# Fitting a helical minibinder to an acidic edge of dCTP deaminase

This site posed the problem of binding a surface where a few nonpolar side chains lie among many charged ones, most of them acidic. Covering such a surface strips water from carboxylates and exposed backbone, a cost that packing and well-placed polar partners must repay. The target was dCTP deaminase from the TACK group of archaea, and the binder was a 90-residue helical miniprotein.

Target sequence: MILSDRDIETLIRAGELGIEPLDDEVIRENGLDLRLGSTYCEFRSTGTVLDPRSPGDPGEFYDCRDAGEGGSFIIAPHRHYLLHTAEYIRLPPYVAGLVNLRSTWARTGIYIPSTVVDAGFEGQLTIEVIGSEFPVKLYVGDRFLHLVLVKMETPSTRPYSGRYRGQKGVRLPQFFGEMQAKT

Starting binder: MSKIQKLAKELIEELKEYADSDNKSYAMLKFTRILKRNKIDSDEEIKEFYEGAKEEIEEYAKENPEAGQKMLEDFDEVYNYVMKKRKRKR

A model of the two together, with the target as the first chain:
């Protein structure tokens, strides 16, 4: 069941759903408009094979930069990026999320894959972005994603797996382990 | 009592109903929504709203010291967020 603005506010009021920062521009009639964080990682063009069993230095594959508070950055044509949300969210164990690009940005030709946020997730979201046919400038703090929240019919029987509570910034593929790109 | 102070009192009366849960996100939402919907948009008016809310929380804290202290800390963070965001937009 998709949560409305009333459902979302009910969960927030009860402390079951956390979103920080949260203000009136975030809650929409059928989900959350999430804003851009300041870190962005461009995929490098390289001939090196990424081997998930021996991945090496993530800096060989990603160029991570921080645009700073109030900053901006350009999504170059046909290039691939990892971005993150400004918001740190905490989903209850009975709510999952569906990540979508806001239509305004989709109509510029930039693309994200649809992804699922697991029920009980806690942290900032990492978002995969592919550039348009032309450069698109993004500003830190602008609304970028639309997160649809879905109530599960019954809560999962599995323990909450958010052992990486407090994840902030861009999260690189898990097989790099604790060696995340620093630049 | 000014209109702004009345709004602050009403906000805190509502938040007391949820003092035993993690209501920081809700406090932030209601604070910012009240500002927008009532066109409270000067630094002086926003400070008046914050100070009015703080007074109500301090009174609540006399009988509920742990919950009251958490609410004070949450409201300091909310106020700082609002003022920081306003500076970036100037």
């Amino acid at each position: 069941m998709i949560l409305s603005d009333r459902d979302i506010e009910t969960l927030i009021r009860a402390g079951e759903l956390g979103i920080e920062p949260l203000d009136d521009e975030v809650i929409r009639e059928n989900g959350l408009d999430l804003r851009l964080g300041s870190t962005y990682c461009e995929f490098r063009s390289t001939g090196t094979v990424l081997d998930p069993r021996s991945p090496g230095d993530p800096g060989e594959f990603y160029d991570c930069r921080d645009a700073g508070e109030g900053g901006s950055f350009i999504i170059a044509p046909h290039r691939h990026y990892l971005l993150h949300t400004a918001e740190y969210i905490r989903l209850p164990p009975y709510v999952a999320g569906l990540v979508n690009l806001r239509s305004t940005w989709a109509r510029t030709g930039i693309y994200i894959p649809s992804t699922v946020v697991d029920a009980g997730f806690e942290g900032q979201l990492t978002i995969e972005v592919i550039g348009s046919e032309f450069p698109v400038k993004l500003y830190v703090g602008d609304r970028f994603l639309h997160l649809v929240l879905v109530k599960m019919e019954t809560p999962s029987t599995r323990p909450y797996s958010g052992r990486y509570r407090g994840q902030k910034g861009v999260r690189l593929p898990q097989f790099f382990g604790e060696m995340q790109a620093k630049t | 009592m000014s209109k702004i102070q009345k709004l602050a009192k009403e906000l805190i009366e509502e938040l007391k109903e949820y003092a035993d849960s993690d209501n920081k996100s809700y406090a932030m939402l209601k604070f910012t929504r009240i500002l927008k919907r009532n066109k409270i948009d000067s630094d002086e008016e926003i400070k008046e709203f914050y100070e009015g809310a703080k007074e109500e929380i301090e009174e609540y804290a006399k009988e509920n010291p742990e919950a009251g202290q958490k609410m004070l800390e949450d409201f300091d963070e909310v106020y700082n967020y609002v003022m920081k965001k306003r500076k970036r937009k100037r």

All structures were computed, and whether a mutation strengthened, weakened or preserved binding was likewise judged by computation rather than measured.

In the starting model, binder helix 2 lay across target E9, I12, R13 and the stretch from I19 to I27. Helix 4 reached target P21, D23, E25, R35 and E69. Each trial was made on the template, meaning the best design up to that point.

## Trial 1: Y26->M/K84->Y

Binder Y26, in helix 2, rested against target I12 and R13, while binder K84, in helix 4, formed a salt bridge with target E69. With Y26->M/K84->Y installed, the design was predicted to be an inferior binder.

Methionine kept the same neighbours, but the new tyrosine only grazed target E69, and binder S25 lost its hydrogen bond to the target backbone. The missing charge pair may have contributed, although the mutations were not separated.

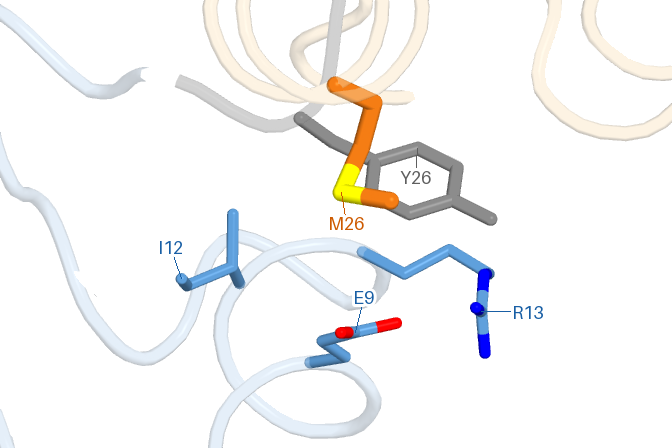
Binder Y26->M beside target E9, I12 and R13, with the old side chain in gray, the new one in orange and target residues in blue. Only one of the repeated predictions is pictured each time, with dashes for its possible hydrogen bonds; the text counts only contacts that most of the models share.

## Trial 2: M28->Q/K36->R

In binder helix 2, M28 lay against target P21 and L22, and binder K36 only brushed target D24. All told, the M28->Q/K36->R variant was predicted to bind more strongly, and it became the template.

Glutamine stayed against target L22 and hydrogen-bonded to its backbone. Arginine settled onto target D24 and E25, despite the nearby like charge of target R143. An amide suits exposed backbone and a guanidinium suits an acidic patch, so either could have supplied the gain.

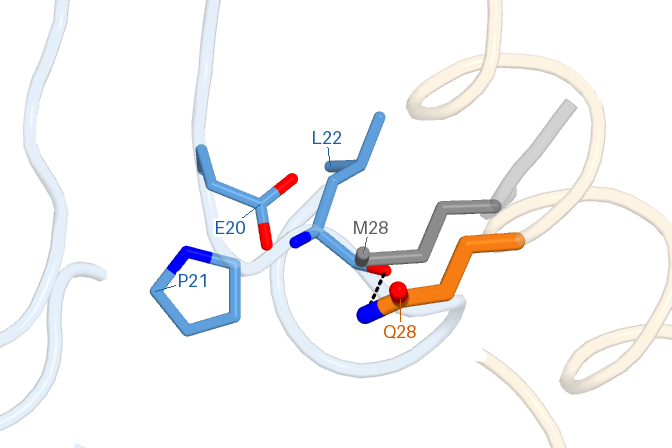
Binder M28->Q with target E20, P21 and L22.

## Trial 3: S25->P

Binder S25, near the start of helix 2, hydrogen-bonded to the backbone of target I19 and touched target L22. Computed affinity after S25->P stood below that of the template.

Proline made only glancing contact with target I12, I19 and L22. It has no hydroxyl to offer, so the lost hydrogen bond or its rigid ring probably loosened the local fit.

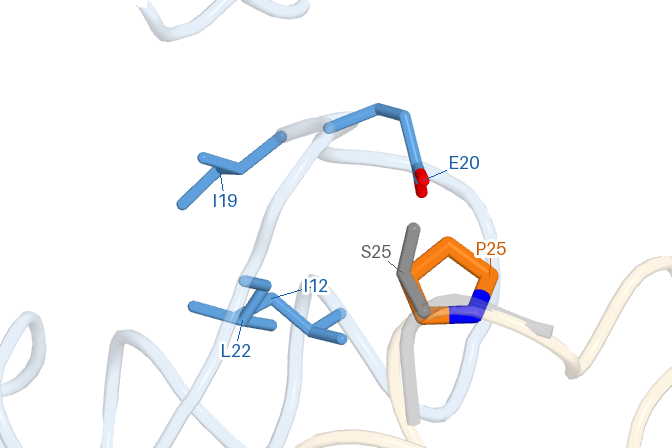
Binder S25->P with target I12, I19, E20 and L22.

## Trial 4: S25->W/Y81->S

The same serine was changed along with binder Y81, in helix 4, which covered target P21 and D23 and hydrogen-bonded to target D23 and R35. In the S25->W/Y81->S variant, modelled recognition of the target was far poorer.

The binder could not be placed reliably, so no new contacts could be read. Tryptophan may have crowded a tight spot while serine left a gap where the ring had been, but their shares of the loss were unknown.

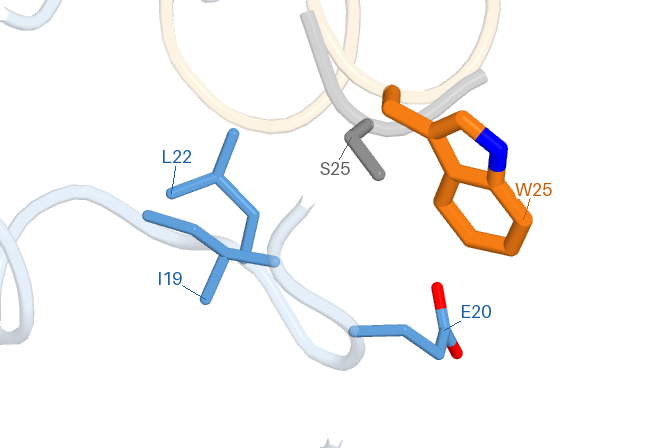
Binder S25->W with target I19, E20 and L22.

## Trial 5: L29->I

Binder L29 sat in the middle of helix 2, nestled among target E9, L22, D24 and I27. The predicted effect of L29->I on affinity was severely detrimental.

No trustworthy bound arrangement emerged. Because these side chains are isomers, shape was the likely cause: isoleucine branches next to the backbone, which may have spoiled the fit against this small nonpolar patch.

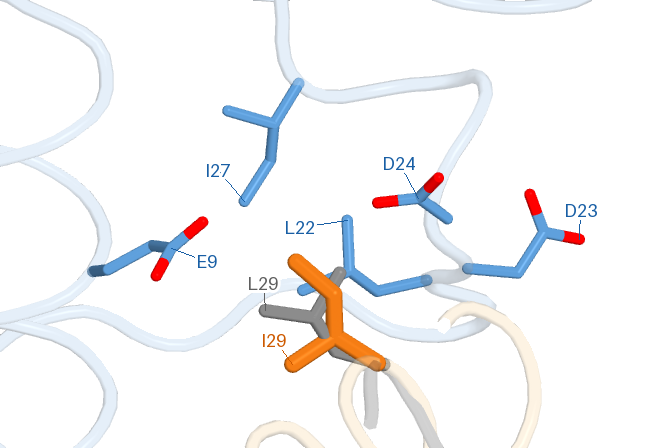
Binder L29->I with target E9, L22, D23, D24 and I27.

## Trial 6: T32->N/K84->N

Binder T32, in helix 2, leaned on target D23 and hydrogen-bonded to the backbone of target D24, while binder K84 paired with target E69. With T32->N/K84->N installed, the design was expected to be a weaker binder.

Binder N32 bonded to the backbone of target L22 instead, and binder N84 found no lasting partner. Hydrogen bonds from binder Y18 and N23 to target R13 also disappeared. Either the shifted backbone bond or the lost salt bridge could have been responsible.

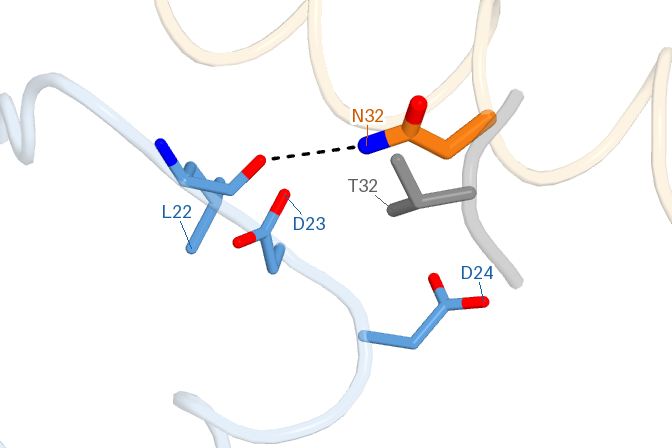
Binder T32->N with target L22, D23 and D24.

## Trial 7: Y26->D/R36->K

Binder Y26 lay over target I12 and R13, and binder R36 over target D24 and E25. Overall, the Y26->D/R36->K variant bound more weakly in the prediction.

Aspartate still touched target I12 and R13, and the restored lysine formed a salt bridge with target D24. However, binder Y18, N23 and T32 lost hydrogen bonds to the target. A short carboxylate was probably a poor cover for an isoleucine, though removing the arginine may also have mattered.

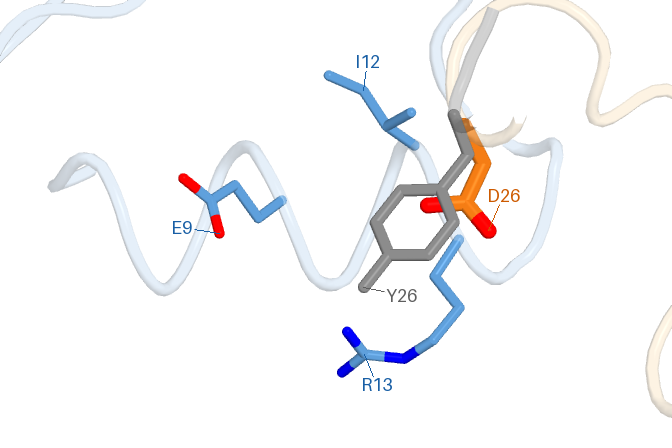
Binder Y26->D with target E9, I12 and R13.

## Trial 8: K85->E

Binder K85, in helix 4, formed salt bridges with target D23 and E25 while sitting near the positive target R35. Predicted affinity after K85->E stood below the template's.

Glutamate scarcely reached target R35 and gave up the lysine's salt bridges. Binder R36 picked up target D23, which did not make up the difference. The acidic neighbours seemed to matter more here than the arginine.

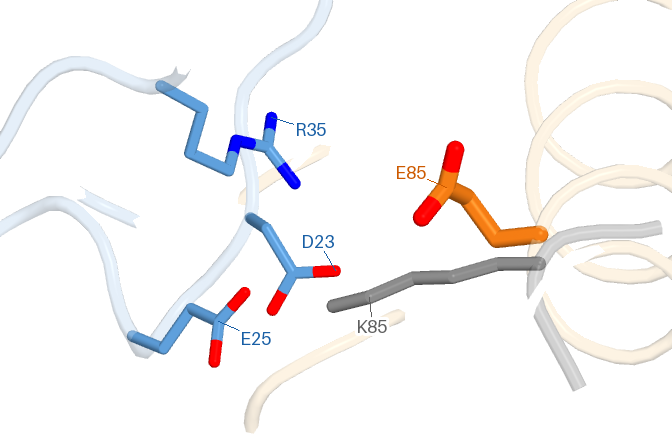
Binder K85->E with target D23, E25 and R35.

## Trial 9: Q28->V/K84->R

Binder Q28 hydrogen-bonded to the backbone of target L22, and binder K84 paired with target E69. In the Q28->V/K84->R variant, computed recognition of the target was much poorer.

Arginine preserved the salt bridge. Valine touched target L22 and D23 without a hydrogen bond, and binder K24 lost its salt bridge to target E20. This pointed toward the valine, although the pair alone could not establish it.

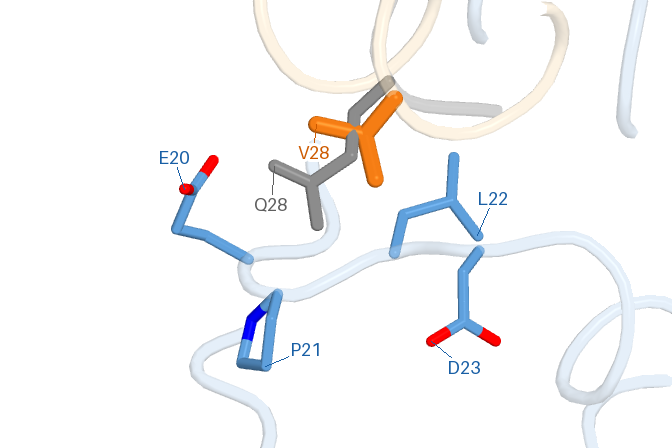
Binder Q28->V with target E20, P21, L22 and D23.

## Trial 10: Y26->S/L29->N

Binder Y26 covered target I12 and R13, and a helical turn away binder L29 met target E9, L22, D24 and I27. The expected effect of Y26->S/L29->N on affinity was strongly detrimental.

The model gave no dependable placement of the binder. Small polar side chains presumably removed much of the nonpolar face of helix 2, but neither mutation could be blamed individually.

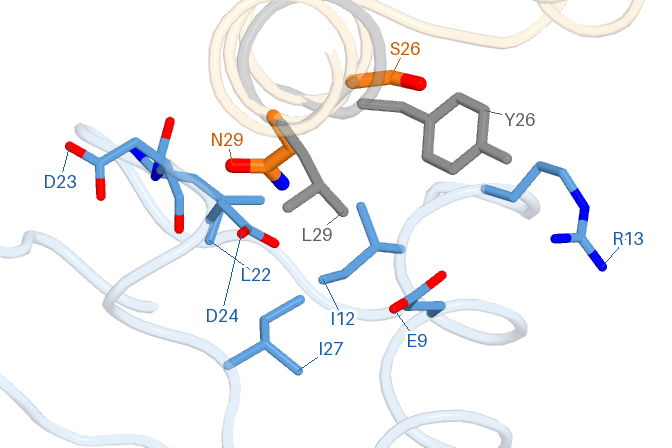
Binder Y26->S/L29->N, laid onto the earlier design's pose, with target E9, I12, R13, L22, D23, D24 and I27.

## Trial 11: K84->S

Binder K84, the salt-bridge partner of target E69, was now changed alone. With K84->S installed, the design was modelled as an inferior binder.

Serine hardly reached target E69, and binder R36 slipped off target D24. The result suggested that a long, positive side chain was useful for spanning the gap to the loop carrying target E69.

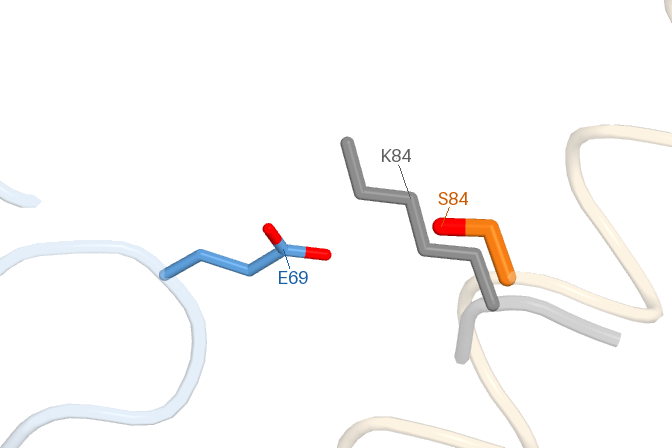
Binder K84->S with target E69.

## Trial 12: Y81->M

Binder Y81 lay against target P21 and D23 and hydrogen-bonded to target D23 and R35. All told, the Y81->M variant was computed to bind more weakly.

Methionine retained only the contact with target P21. Nonpolar bulk was apparently not enough at a position where tyrosine could both cover a proline and engage the charged groups beside it.

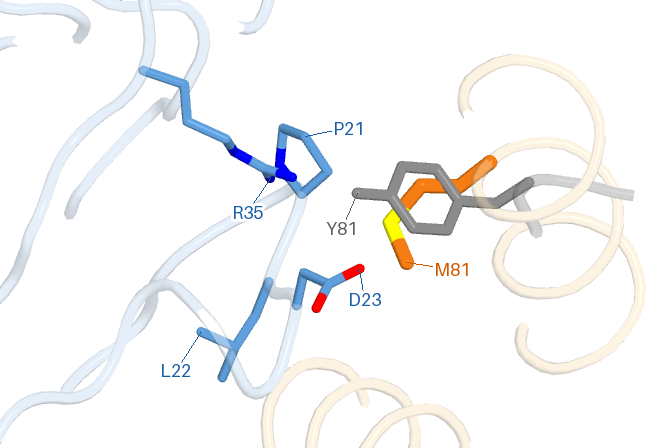
Binder Y81->M with target P21, L22, D23 and R35.

## Trial 13: E14->K

Binder E14, in helix 1, had no persistent contact with the target. Predicted affinity after E14->K stood about level with that of the template, and the mutation was not carried forward.

Lysine also stayed clear of the target. Elsewhere, binder K30 gained a salt bridge to target E9, while binder Y18 lost its hydrogen bond to target R13. The charge reversal was probably tolerated because it lay outside the interface.

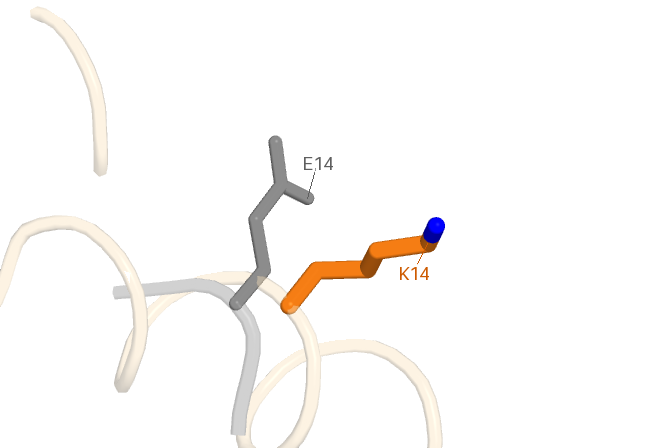
Binder E14->K, with no target residue near enough to draw.

## Trial 14: Q28->V

Binder Q28, which touched target L22 and bonded to its backbone, was this time changed alone. In the Q28->V variant, predicted recognition of the target was far poorer.

Valine again met target L22 and D23, and the salt bridge between binder K24 and target E20 again vanished. Valine alone thus sufficed for a loss like that in trial 9. Since the original methionine also lacked the hydrogen bond, valine's short, branched shape probably added to the cost.

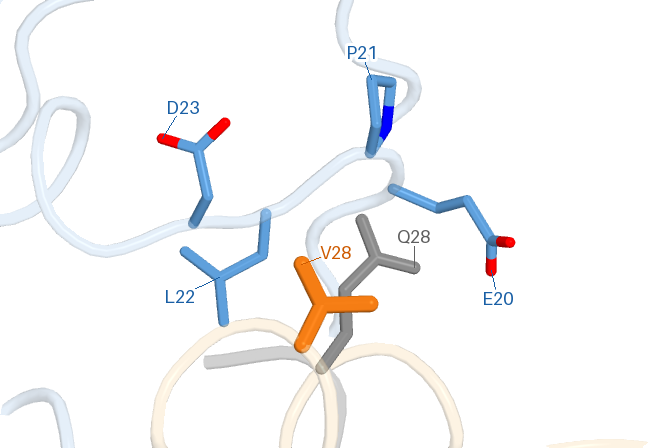
Binder Q28->V beside target E20, P21, L22 and D23.

## Trial 15: R33->Y

Binder R33, in helix 2, formed salt bridges with target E9 and D24 and rested against the latter. The computed effect of R33->Y on affinity was beneficial, and the variant became the template.

Tyrosine stayed against target D24 without the salt bridges. Binder S25 lost its bond to the backbone of target I19, and binder Q28 lost its packing against target L22. These contacts did not explain the gain. Possibly a rigid ring cost less to immobilize and dehydrate than a flexible, charged arginine.

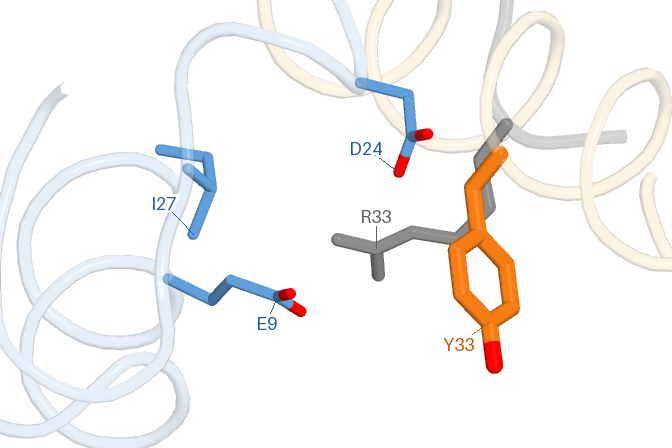
Binder R33->Y with target E9, D24 and I27.

## Trial 16: I34->T

Binder I34, next along helix 2, made no sustained contact with the target. With I34->T installed, the design was predicted to be a far inferior binder.

Threonine did not engage the target either, but contacts shifted along the helix. Binder S25 traded target E20 and L22 for the I19 backbone, and binder T32 lost its bond to target D24. The effect was presumably indirect, perhaps through weaker packing within the binder.

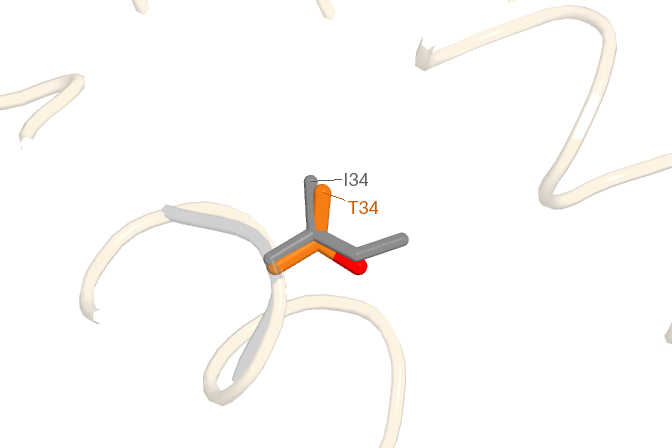
Binder I34->T, with the old binder laid onto the new pose and no target residue near enough to draw.

## The final design

The best design came from trial 15 and carried M28->Q/R33->Y/K36->R. It was predicted to bind far better than the starting design, although its modelled interface was only moderately confident.

Final binder: MSKIQKLAKELIEELKEYADSDNKSYAQLKFTYILRRNKIDSDEEIKEFYEGAKEEIEEYAKENPEAGQKMLEDFDEVYNYVMKKRKRKR

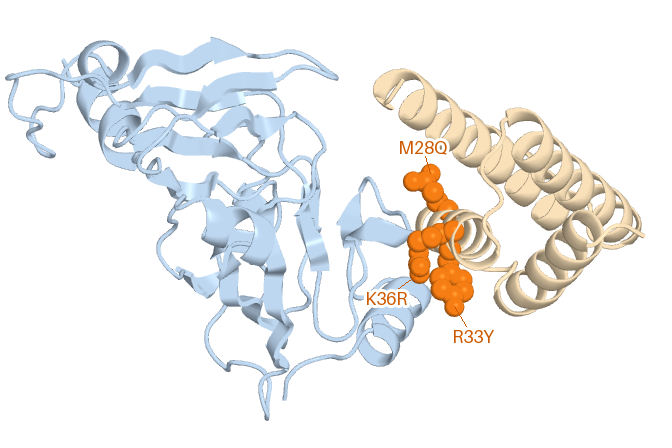
The whole final complex, with the target in pale blue, the binder in pale orange and side chains that differ from the start as orange spheres.

## What this target wants from a binder

Along binder helix 2, the predictions favored a closely fitted nonpolar centre bordered by hydrogen bonds. Binder L29 supplied that centre against target L22 and I27, and even its isomer was a poor substitute. Around it they favored a small hydroxyl side chain at 25, glutamine at 28 to reach the target backbone, and tyrosine over arginine at 33. Binder Y26, T32 and R36 also belonged to the preferred face, though they were only ever changed in pairs with other residues.

On binder helix 4, the predictions favored tyrosine at 81, for both packing and hydrogen bonding, and long positive side chains at 84 and 85, facing target E69 and target D23 and E25 respectively.

They argued against branching next to the backbone at binder positions 28 and 29, proline at 25, a short side chain at 84 and negative charge at 85. They also favored keeping binder I34, a reminder that a residue can matter to an interface without touching the target.